# Antibody changes at the interface with SdhE

The starting design is an antibody Fv against the bacterial FAD assembly factor SdhE.

Target sequence: MANRSKLQWLCRRGSLELDIILSRYLERCYDEAPAAEQFLFEALLDLPDTELQRFFIGGQDPIDGGILKIVRTIRSLSAITS

Starting design: VH: QVQLQESGPGLVKPSETLSLTCTVSGFSINKDRWHWVRQAPGKGLEWLGVIFSSTISEYNTPFTSRLTISVDTSKNQFSLKLSSVTAADTAVYYCARWDNDQNYHWGQGTLVTVSS VL: EIVLTQSPDFQSVTPKEKVTITCRASQSFFKPIHWYQQKPDQSPKLLIKHRGYRASGIPSRFSGSGSGTDFTLTINSLEAEDAATYYCQQTFSSIWTFGQGTKLEIK

Folding the sequences together gives this model.
């Protein structure tokens, strides 16, 4: 399990919408998620901002099935709470 | 445009602390993460650690007891201190940047020799 | 935690040959690796970045491929100036690991 302060730092992308989307998952879901999902979230945070914008702002699906899984999980959280 | 420059003493006595500074120009040190890497003569590249902010850093496991990486935002610099050095710590030391947008930058490297 | 193992450690090669260097990761991390070239007394130079893209100014004879845990660097039609040591690198979660290096010498 990665350090919480490091994860909070990695969630800050300089875009208000991305920051909110990523931080919400970290705050609400990360600690209780299975280890495989935690790993996928960390892999997602390593992607460029342009990729994250495509996935969360542009609505485009990633090609990698594992990344797609975590992207869909995060998207469902936004739909529920907005 | 972004440039990294290592500075510090080239010679350090055994048991003392090796201290290096990396000066960053063309980019704010606050906005990214910063790495130290070393290479002993004739050996491979060895990652030492990374700093994100004054309170967030990660060190390679063998160095956790001897290594401190710090940042000085007012000088746009980050630094390395390695305590209790031996001849095994003789190496070229590099500071480096690598961001999620695939921008990479390495310093020129500085040789530090540990010798009496 | 992620260990990178290169193969071979050393290779003596003839100009114009095709050369393949492999890098195997100890586990999948859903991220491509990077390749560096280092000539004697020089800093490492990035050759291949994210998803096999060549870095700026790198000749087209260099290419990278692979996924999962198995990655390769290929030099099509080796030139004398390509004699160097090559390293693979992973950067998962900003914790870096380098392969042990592969030294290429010209016969």
């Amino acid at each position: 399990m990665a350090n919480r302060s490091k994860l909070q730092w990695l969630c800050r992308r300089g875009s208000l919408e991305l920051d909110i989307i990523l931080s919400r998952y970290l705050e609400r879901c990360y600690d209780e998620a299975p280890a495989a999902e935690q790993f996928l979230f960390e892999a997602l945070l390593d992607l460029p901002d342009t990729e994250l914008q495509r996935f969360f702002i542009g609505g485009q699906d990633p090609i990698d099935g594992g990344i797609l899984k975590i992207v869909r999980t995060i998207r469902s959280l936004s739909a529920i709470t907005s | 445009q972004v440039q990294l420059q290592e500075s510090g003493p080239g010679l350090v006595k055994p048991s003392e602390t090796l201290s290096l500074t990396c000066t960053v120009s063309g980019f704010s040190i606050n906005k990214d993460r910063w790495h130290w890497v070393r290479q002993a003569p004739g050996k491979g590249l060895e990652w030492l650690g990374v700093i994100f902010s004054s309170t967030i850093s990660e060190y390679n496991t063998p160095f956790t007891s001897r290594l401190t990486i710090s940042v000085d935002t007012s000088k746009n610099q980050f630094s390395l201190k390695l305590s209790s050095v031996t001849a095994a710590d003789t190496a070229v030391y590099y500071c480096a940047r690598w961001d999620n947008d695939q921008n990479y930058h390495w310093g020129q490297g500085t040789l530090v020799t540990v010798s009496s | 935690e992620i260990v990178l193992t290169q193969s071979p450690d050393f290779q003596s090669v003839t100009p114009k040959e095709k050369v393949t260097i492999t890098c195997r990761a100890s586990q999948s991390f859903f991220k491509p690796i990077h390749w560096y070239q280092q000539k004697p007394d020089q800093s490492p130079k990035l050759l291949i970045k994210h998803r096999g893209y060549r870095a700026s100014g790198i000749p087209s004879r260099f290419s990278g491929s692979g996924s999962g845990t198995d990655f390769t660097l290929t030099i099509n039609s080796l030139e004398a100036e390509d004699a160097a040591t090559y390293y693979c690198q992973q950067t998962f979660s900003s914790i870096w690991t380098f392969g042990q290096g592969t030294k290429l010498e010209i016969k």

All structures and binding outcomes here are computed, not measured. Residues are numbered sequentially along each chain.

Heavy-chain R33, F52 and I56 gather around a target helix bearing S5, K6 and W9, while heavy-chain E58 forms a salt bridge with target K6. Light-chain F30 and F92 cover a second helical patch, comprising target F39, L40, E42 and A43. Heavy-chain N100 and light-chain K31 rest against target D46, and light-chain S93 hydrogen-bonds to target K6 and D46. Each trial modifies the best design so far, called the reference, and is compared with it.

Trial 1. Problem: Heavy-chain R33 lies against target W9, and heavy-chain F52 against target K6 and W9. What does R33->K + F52->Y do? Solution: The pair is predicted to be harmless but brings no gain, so the reference stays. Y52 keeps both contacts, while K33 only grazes W9. Preserving a positive charge and an aromatic ring probably limits the disturbance.

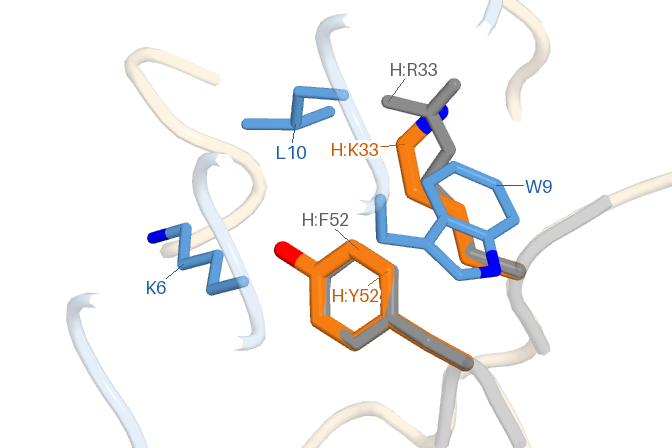
Heavy-chain R33->K + F52->Y beside target K6, W9 and L10, with old side chains gray, new ones orange and target residues blue. The close-ups each come from a single predicted structure, whose polar contacts are dashed; the text goes by what most predictions agree on, which may be fewer bonds.

Trial 2. Problem: Heavy-chain N100, in CDR-H3, rests on target D46. How does N100->I fare? Solution: Predicted affinity is lower, and N100 stays. Isoleucine loses the D46 contact and merely brushes target R13 and D49. A branched hydrocarbon may suit these charged surroundings less well than a polar amide does.

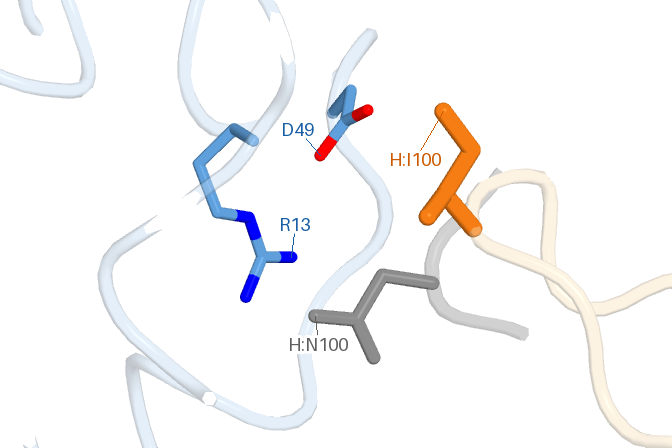
Heavy-chain N100->I near target R13 and D49, with the old binder laid onto the new pose.

Trial 3. Problem: Light-chain F29, in CDR-L1, makes glancing contact with target F39 and A43. What follows from F29->L? Solution: The modelled interface deteriorates sharply, and the change is dropped. The variant cannot be placed reliably on the target. Such faint original contacts hardly explain this; the ring may instead support the shape of its own loop.

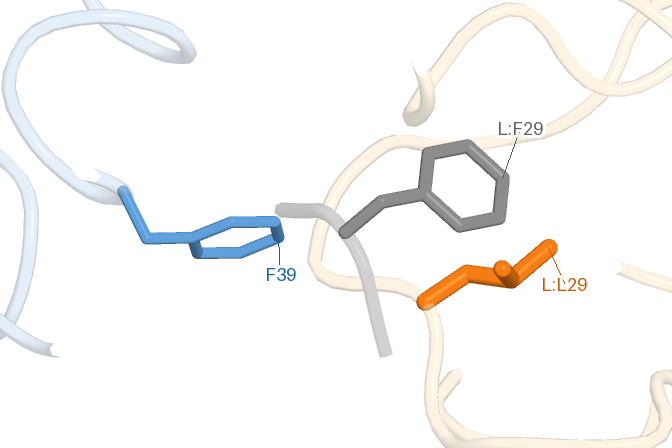
Light-chain F29->L near target F39, with the variant laid onto the earlier design's pose.

Trial 4. Problem: At the same position beside target F39 and A43, what does light-chain F29->M do? Solution: Predicted affinity is far lower, so F29 remains. Again no dependable binding arrangement emerges. Neither branched leucine nor flexible methionine replaces phenylalanine, which suggests that its flat shape or bulk matters beyond simple hydrophobicity.

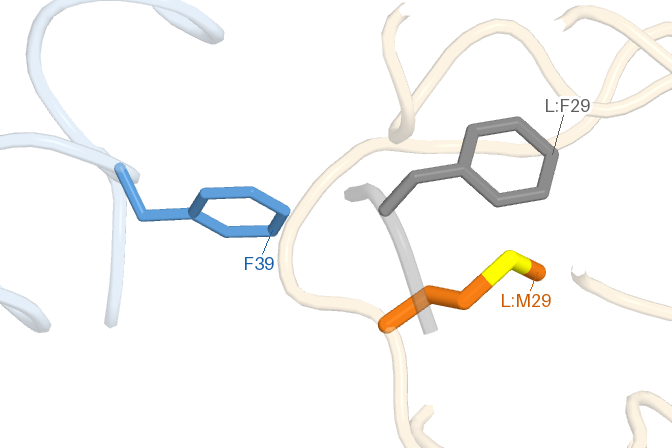
Light-chain F29->M beside target F39.

Trial 5. Problem: Heavy-chain F52 contacts target K6 and W9, while light-chain R51, in CDR-L2, has no consistent target partner. What comes of F52->V + R51->W? Solution: The pair is predicted to be very harmful and is discarded. The antibody's placement becomes uncertain. Valine may be too small to cover the target helix, but the bulky new tryptophan could also be responsible.

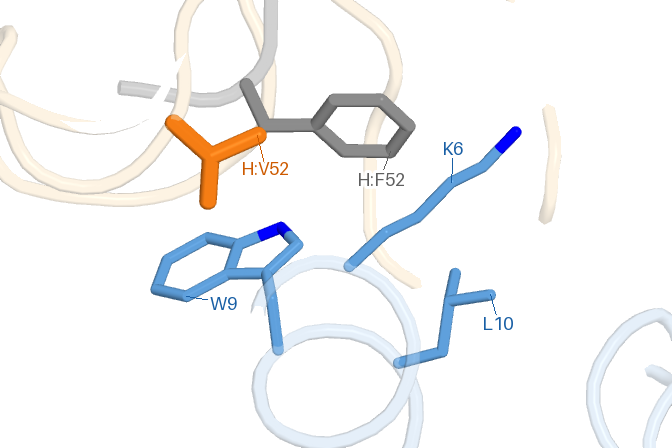
Heavy-chain F52->V with target K6, W9 and L10.

Trial 6. Problem: Heavy-chain N100 meets target D46, and light-chain F92 covers target F39, E42 and A43. Light-chain F29 grazes target F39 and A43, and light-chain I95 grazes target K6. How does N100->Y + F29->M + F92->M + I95->V fare? Solution: The modelled interface deteriorates greatly, and nothing is kept. The complex is too uncertain to assign contacts. F29->M did similar damage alone and may suffice to explain this, leaving the other changes unjudged.

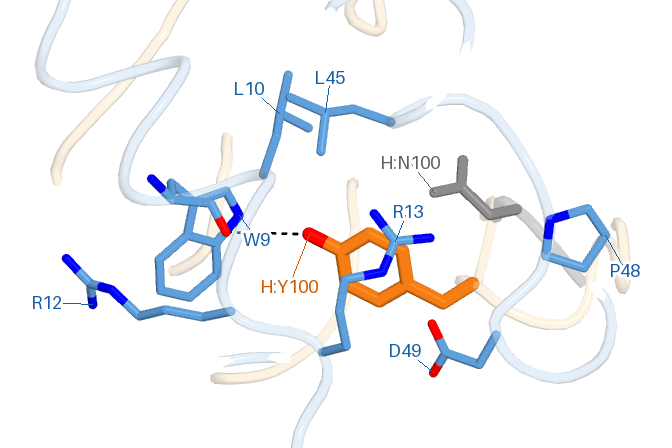
Heavy-chain N100->Y amid target W9, L10, R12, R13, L45, P48 and D49.

Trial 7. Problem: Light-chain R51 makes no lasting contact with the target. What is the effect of R51->P? Solution: Predicted affinity is much lower, and R51 stays. No convincing docked arrangement is found. Proline restricts the backbone and removes its amide hydrogen, so it may distort CDR-L2 and disturb the interface indirectly.

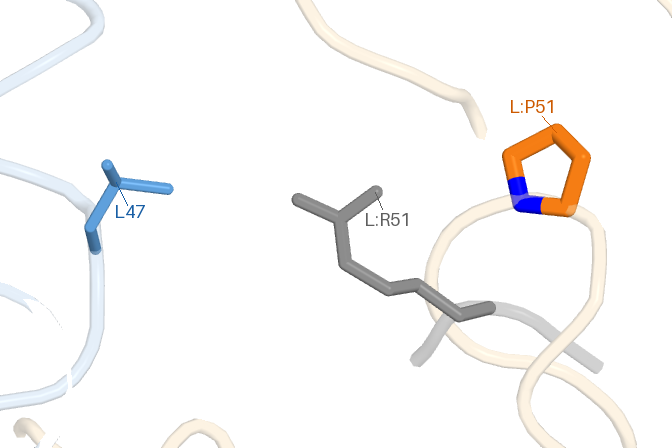
Light-chain R51->P shown with target L47.

Trial 8. Problem: In CDR-L3, light-chain S93 hydrogen-bonds to target K6 and D46, and light-chain I95 brushes target K6. What does S93->R + I95->R do? Solution: Predicted affinity is about the same, so the reference stands. R93 keeps the backbone hydrogen bonds, reaches target F39 and forms a salt bridge with target E42. However, the side-chain bond to K6 disappears, light-chain F92 loses E42, and R95 finds no stable partner. The gains and losses plausibly cancel.

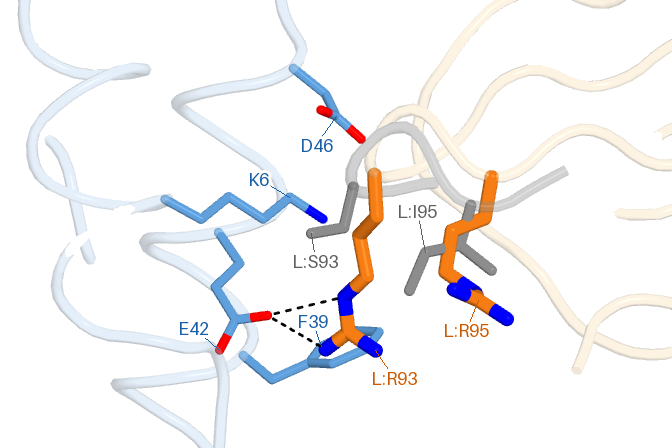
Light-chain S93->R + I95->R with target K6, F39, E42 and D46.

Trial 9. Problem: In CDR-L1, light-chain F30 sits on target F39, L40 and A43, and light-chain K31 on target D46. What results from F30->Y + K31->N? Solution: The modelled interface improves, and this becomes the reference. Y30 retains F39 and L40 and extends to target D64, G66 and I67, while N31 lightly touches target A43, D46 and L47. Tyrosine's hydroxyl-tipped ring may suit a hydrophobic patch with a polar rim, although neither change is tested alone.

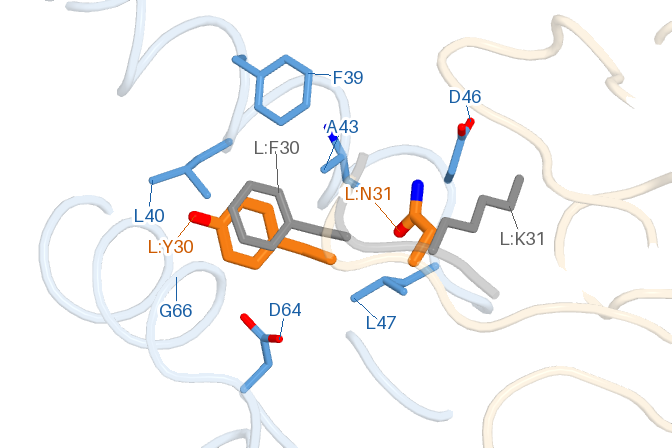
Light-chain F30->Y + K31->N with target F39, L40, A43, D46, L47, D64 and G66.

Trial 10. Problem: Heavy-chain F52, in CDR-H2, presses against target K6 and W9. How does F52->W fare? Solution: The change is predicted to be very harmful and is dropped. W52 touches the same residues, but heavy-chain E58 loses its packing against K6. The larger double ring probably crowds this part of the interface.

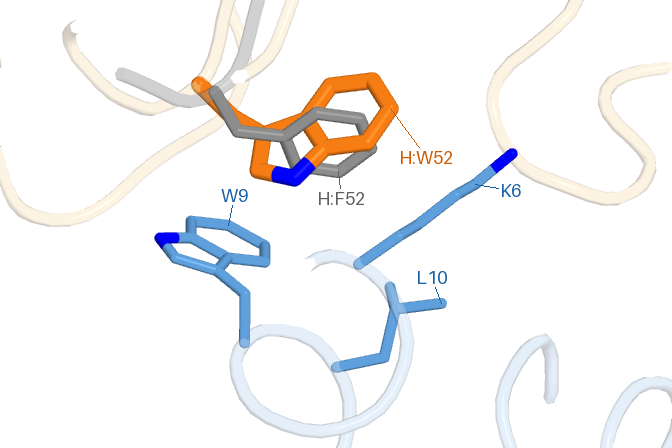
Heavy-chain F52->W beside target K6, W9 and L10.

Trial 11. Problem: Light-chain F92, in CDR-L3, lies across target F39, E42 and A43. What does F92->H do? Solution: Predicted affinity is higher, and H92 joins the reference. It keeps those contacts, while light-chain framework residue I2 now meets target F39, and heavy-chain D101 no longer sits near the like charge of target D49. A smaller, polar ring may fit better beside acidic E42 and let the antibody settle differently.

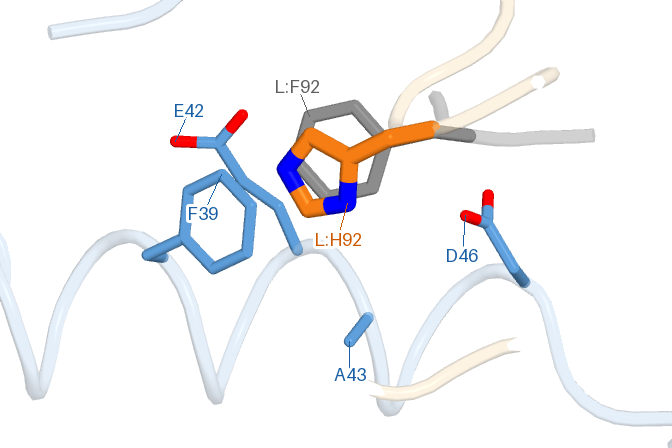
Light-chain F92->H with target F39, E42, A43 and D46.

Trial 12. Problem: Heavy-chain I56 covers target S5, K6 and W9, and light-chain S93 now hydrogen-bonds to target K6, E42 and D46. What follows from I56->W + S93->N? Solution: The modelled interface deteriorates markedly, and neither change is kept. W56 meets target A2 and K6 but leaves S5 and W9. N93 keeps the backbone bonds but lacks the side-chain bond to K6, and light-chain I2 and H92 both lose target F39. Either larger side chain might push the antibody out of position.

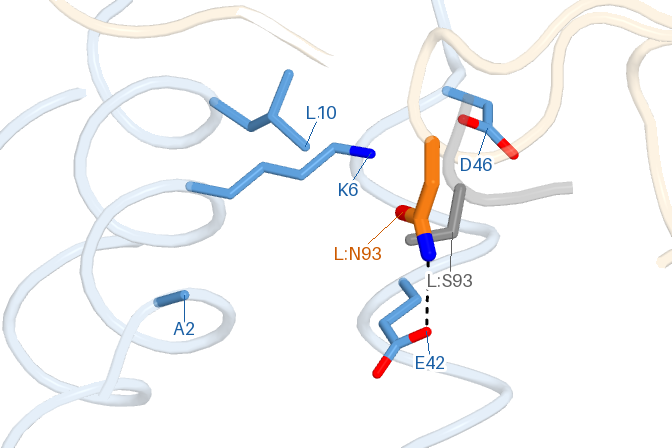
Light-chain S93->N with target A2, K6, L10, E42 and D46.

Trial 13. Problem: Heavy-chain F52 and I56 share target K6 and W9, heavy-chain E58 pairs with that lysine, and light-chain H92 covers target F39, E42 and A43. How does F52->Y + I56->T + E58->D + H92->Y fare? Solution: Predicted affinity is far lower, and the reference holds. Y52 adds target L10 and D58 keeps the salt bridge, but T56 touches only K6. Y92 loses A43 while gaining a backbone hydrogen bond to target D46. Reduced hydrophobic packing may contribute, though no single change can be blamed.

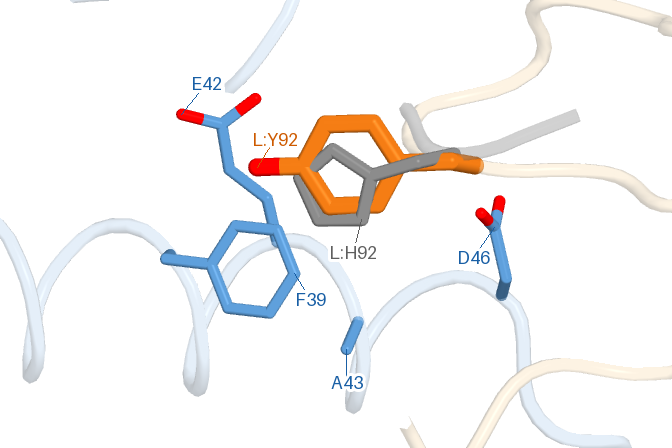
Light-chain H92->Y beside target F39, E42, A43 and D46.

Trial 14. Problem: Heavy-chain F52 and E58 meet the helix around target K6, heavy-chain Q102 has no regular partner, and light-chain H92 lies on target F39, E42 and A43. What does F52->Y + E58->D + Q102->N + H92->F do? Solution: The combination is predicted to be harmful and is set aside. Y52 reaches target L10, N102 meets target P48, and D58 retains the salt bridge. However, light-chain I2 loses F39, and heavy-chain D101 again approaches target D49. Undoing trial 11 probably explains part of the loss.

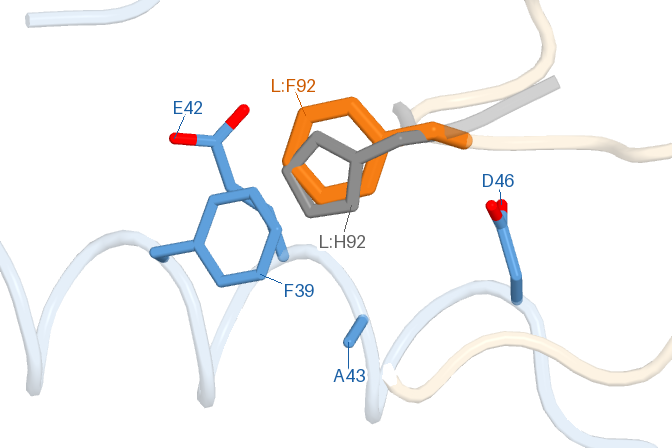
Light-chain H92->F near target F39, E42, A43 and D46.

Trial 15. Problem: Heavy-chain R33 now skims target W9 and L10, and heavy-chain S54 has no persistent contact. Heavy-chain F52 and I56 lie on target K6 and W9, with I56 also meeting target S5. What comes of R33->K + F52->Y + S54->P + I56->V? Solution: The set is predicted to be helpful and becomes the reference. K33 settles against W9, Y52 adds L10, V56 holds S5 and K6, and the backbone of heavy-chain S53 hydrogen-bonds to W9. P54 has no regular target partner. Since R33->K + F52->Y was neutral in an earlier background, proline may be shaping CDR-H2 or valine making room, but their roles are not separated.

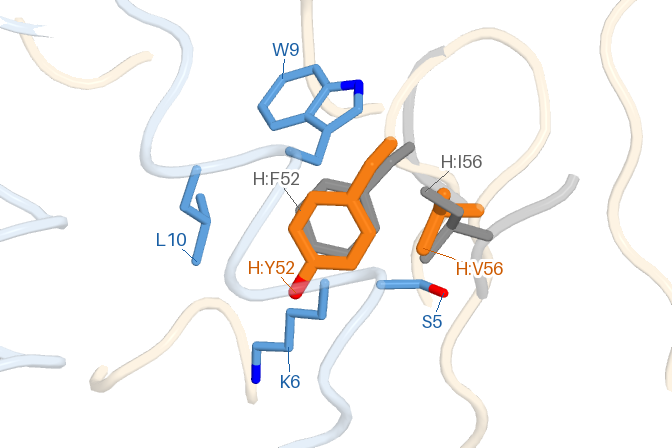
Heavy-chain F52->Y + I56->V with target S5, K6, W9 and L10.

Trial 16. Problem: Heavy-chain D32 grazes target W9, and light-chain T91 grazes target D46. Light-chain F29 now rests on target F39, and light-chain H92 on target F39, E42 and A43. How does D32->V + F29->L + T91->H + H92->V fare? Solution: The modelled interface deteriorates severely, and the set is discarded. V32 and H91 remain peripheral, L29 leaves the target, and V92 loses E42. The bond from heavy-chain S53 to W9 vanishes, although light-chain R51 gains a salt bridge with target E51. F29->L is a likely contributor, given trial 3.

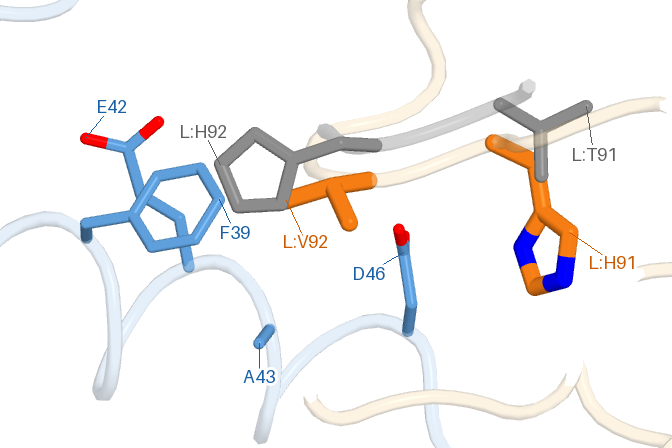
Light-chain T91->H + H92->V with target F39, E42, A43 and D46.

Trial 17. Problem: With heavy-chain D32 brushing target W9 and light-chain T91 brushing target D46, what does D32->L + T91->Y do? Solution: Predicted affinity is much lower, so neither is carried forward. Y91 presses on D46, while L32 still only skims W9. Heavy-chain S53 loses its bond to W9, heavy-chain N100 loses its contact with target L47, and heavy-chain D101 nears the negative charge of target D49. Added bulk may displace neighboring loops.

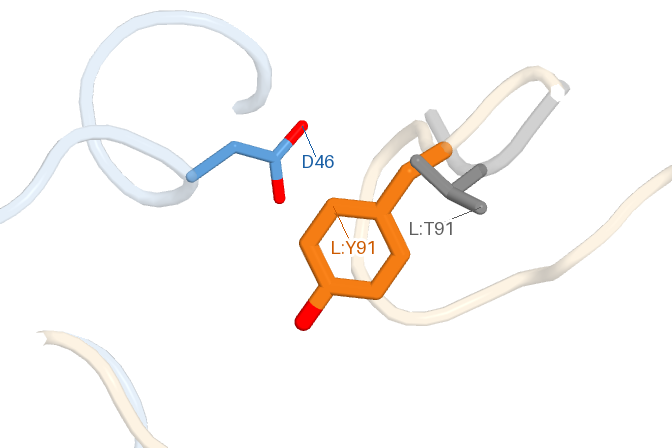
Light-chain T91->Y beside target D46.

Trial 18. Problem: Heavy-chain E58 lies along target K6 and forms a salt bridge with it. What is the effect of E58->D? Solution: The change is predicted to be harmful, and E58 stays. D58 keeps both the packing and the salt bridge, so the contacts do not explain the loss. Glutamate's extra methylene may allow better geometry, which could also matter in trials 13 and 14.

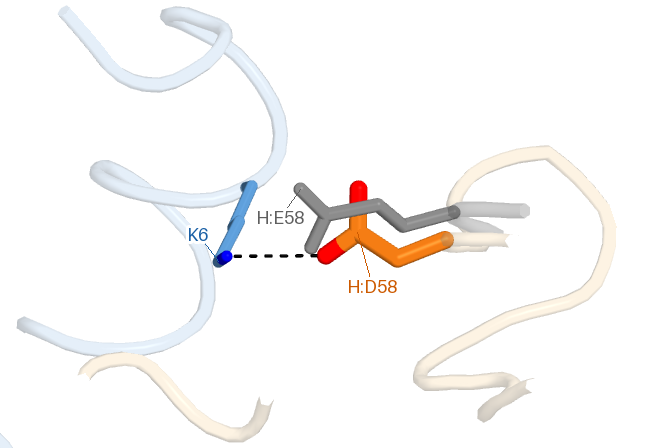
Heavy-chain E58->D beside target K6.

The best design combines trials 9, 11 and 15, carrying heavy-chain R33->K + F52->Y + S54->P + I56->V and light-chain F30->Y + K31->N + F92->H. Its predicted affinity is far higher than that of the starting design, and its interface is modelled with confidence.

Final design: VH: QVQLQESGPGLVKPSETLSLTCTVSGFSINKDKWHWVRQAPGKGLEWLGVIYSPTVSEYNTPFTSRLTISVDTSKNQFSLKLSSVTAADTAVYYCARWDNDQNYHWGQGTLVTVSS VL: EIVLTQSPDFQSVTPKEKVTITCRASQSFYNPIHWYQQKPDQSPKLLIKHRGYRASGIPSRFSGSGSGTDFTLTINSLEAEDAATYYCQQTHSSIWTFGQGTKLEIK

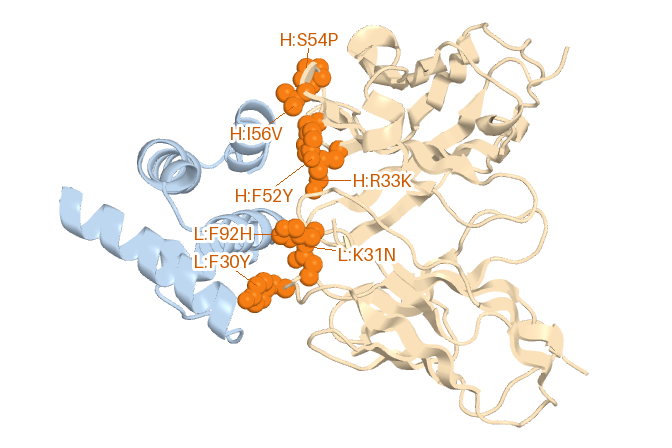
The whole final complex, with the target pale blue, the binder pale orange and side chains that differ from the start as orange spheres.

At the target helix bearing S5, K6, W9 and L10, the predictions favor a single aromatic ring at heavy-chain 52, a compact hydrophobic side chain at heavy-chain 56, and glutamate at heavy-chain 58 to pair with target K6. Heavy-chain K33 and the backbone of heavy-chain S53 hold target W9, though the changes behind this arrangement are supported only as a group.

Around target F39, they favor light-chain rings: phenylalanine at 29, histidine at 92, and tyrosine at 30, tested together with asparagine at 31. Near target E42, D46 and L47, the favored design uses small polar side chains, namely light-chain N31 and S93 and heavy-chain N100.

The predictions argue against tryptophan at heavy-chain 52, aspartate at heavy-chain 58, isoleucine at heavy-chain 100, leucine or methionine at light-chain 29, and proline at light-chain 51. Overall, they favor keeping both helical patches covered, with caution about adding bulk or altering loop residues merely because they make little contact with the target.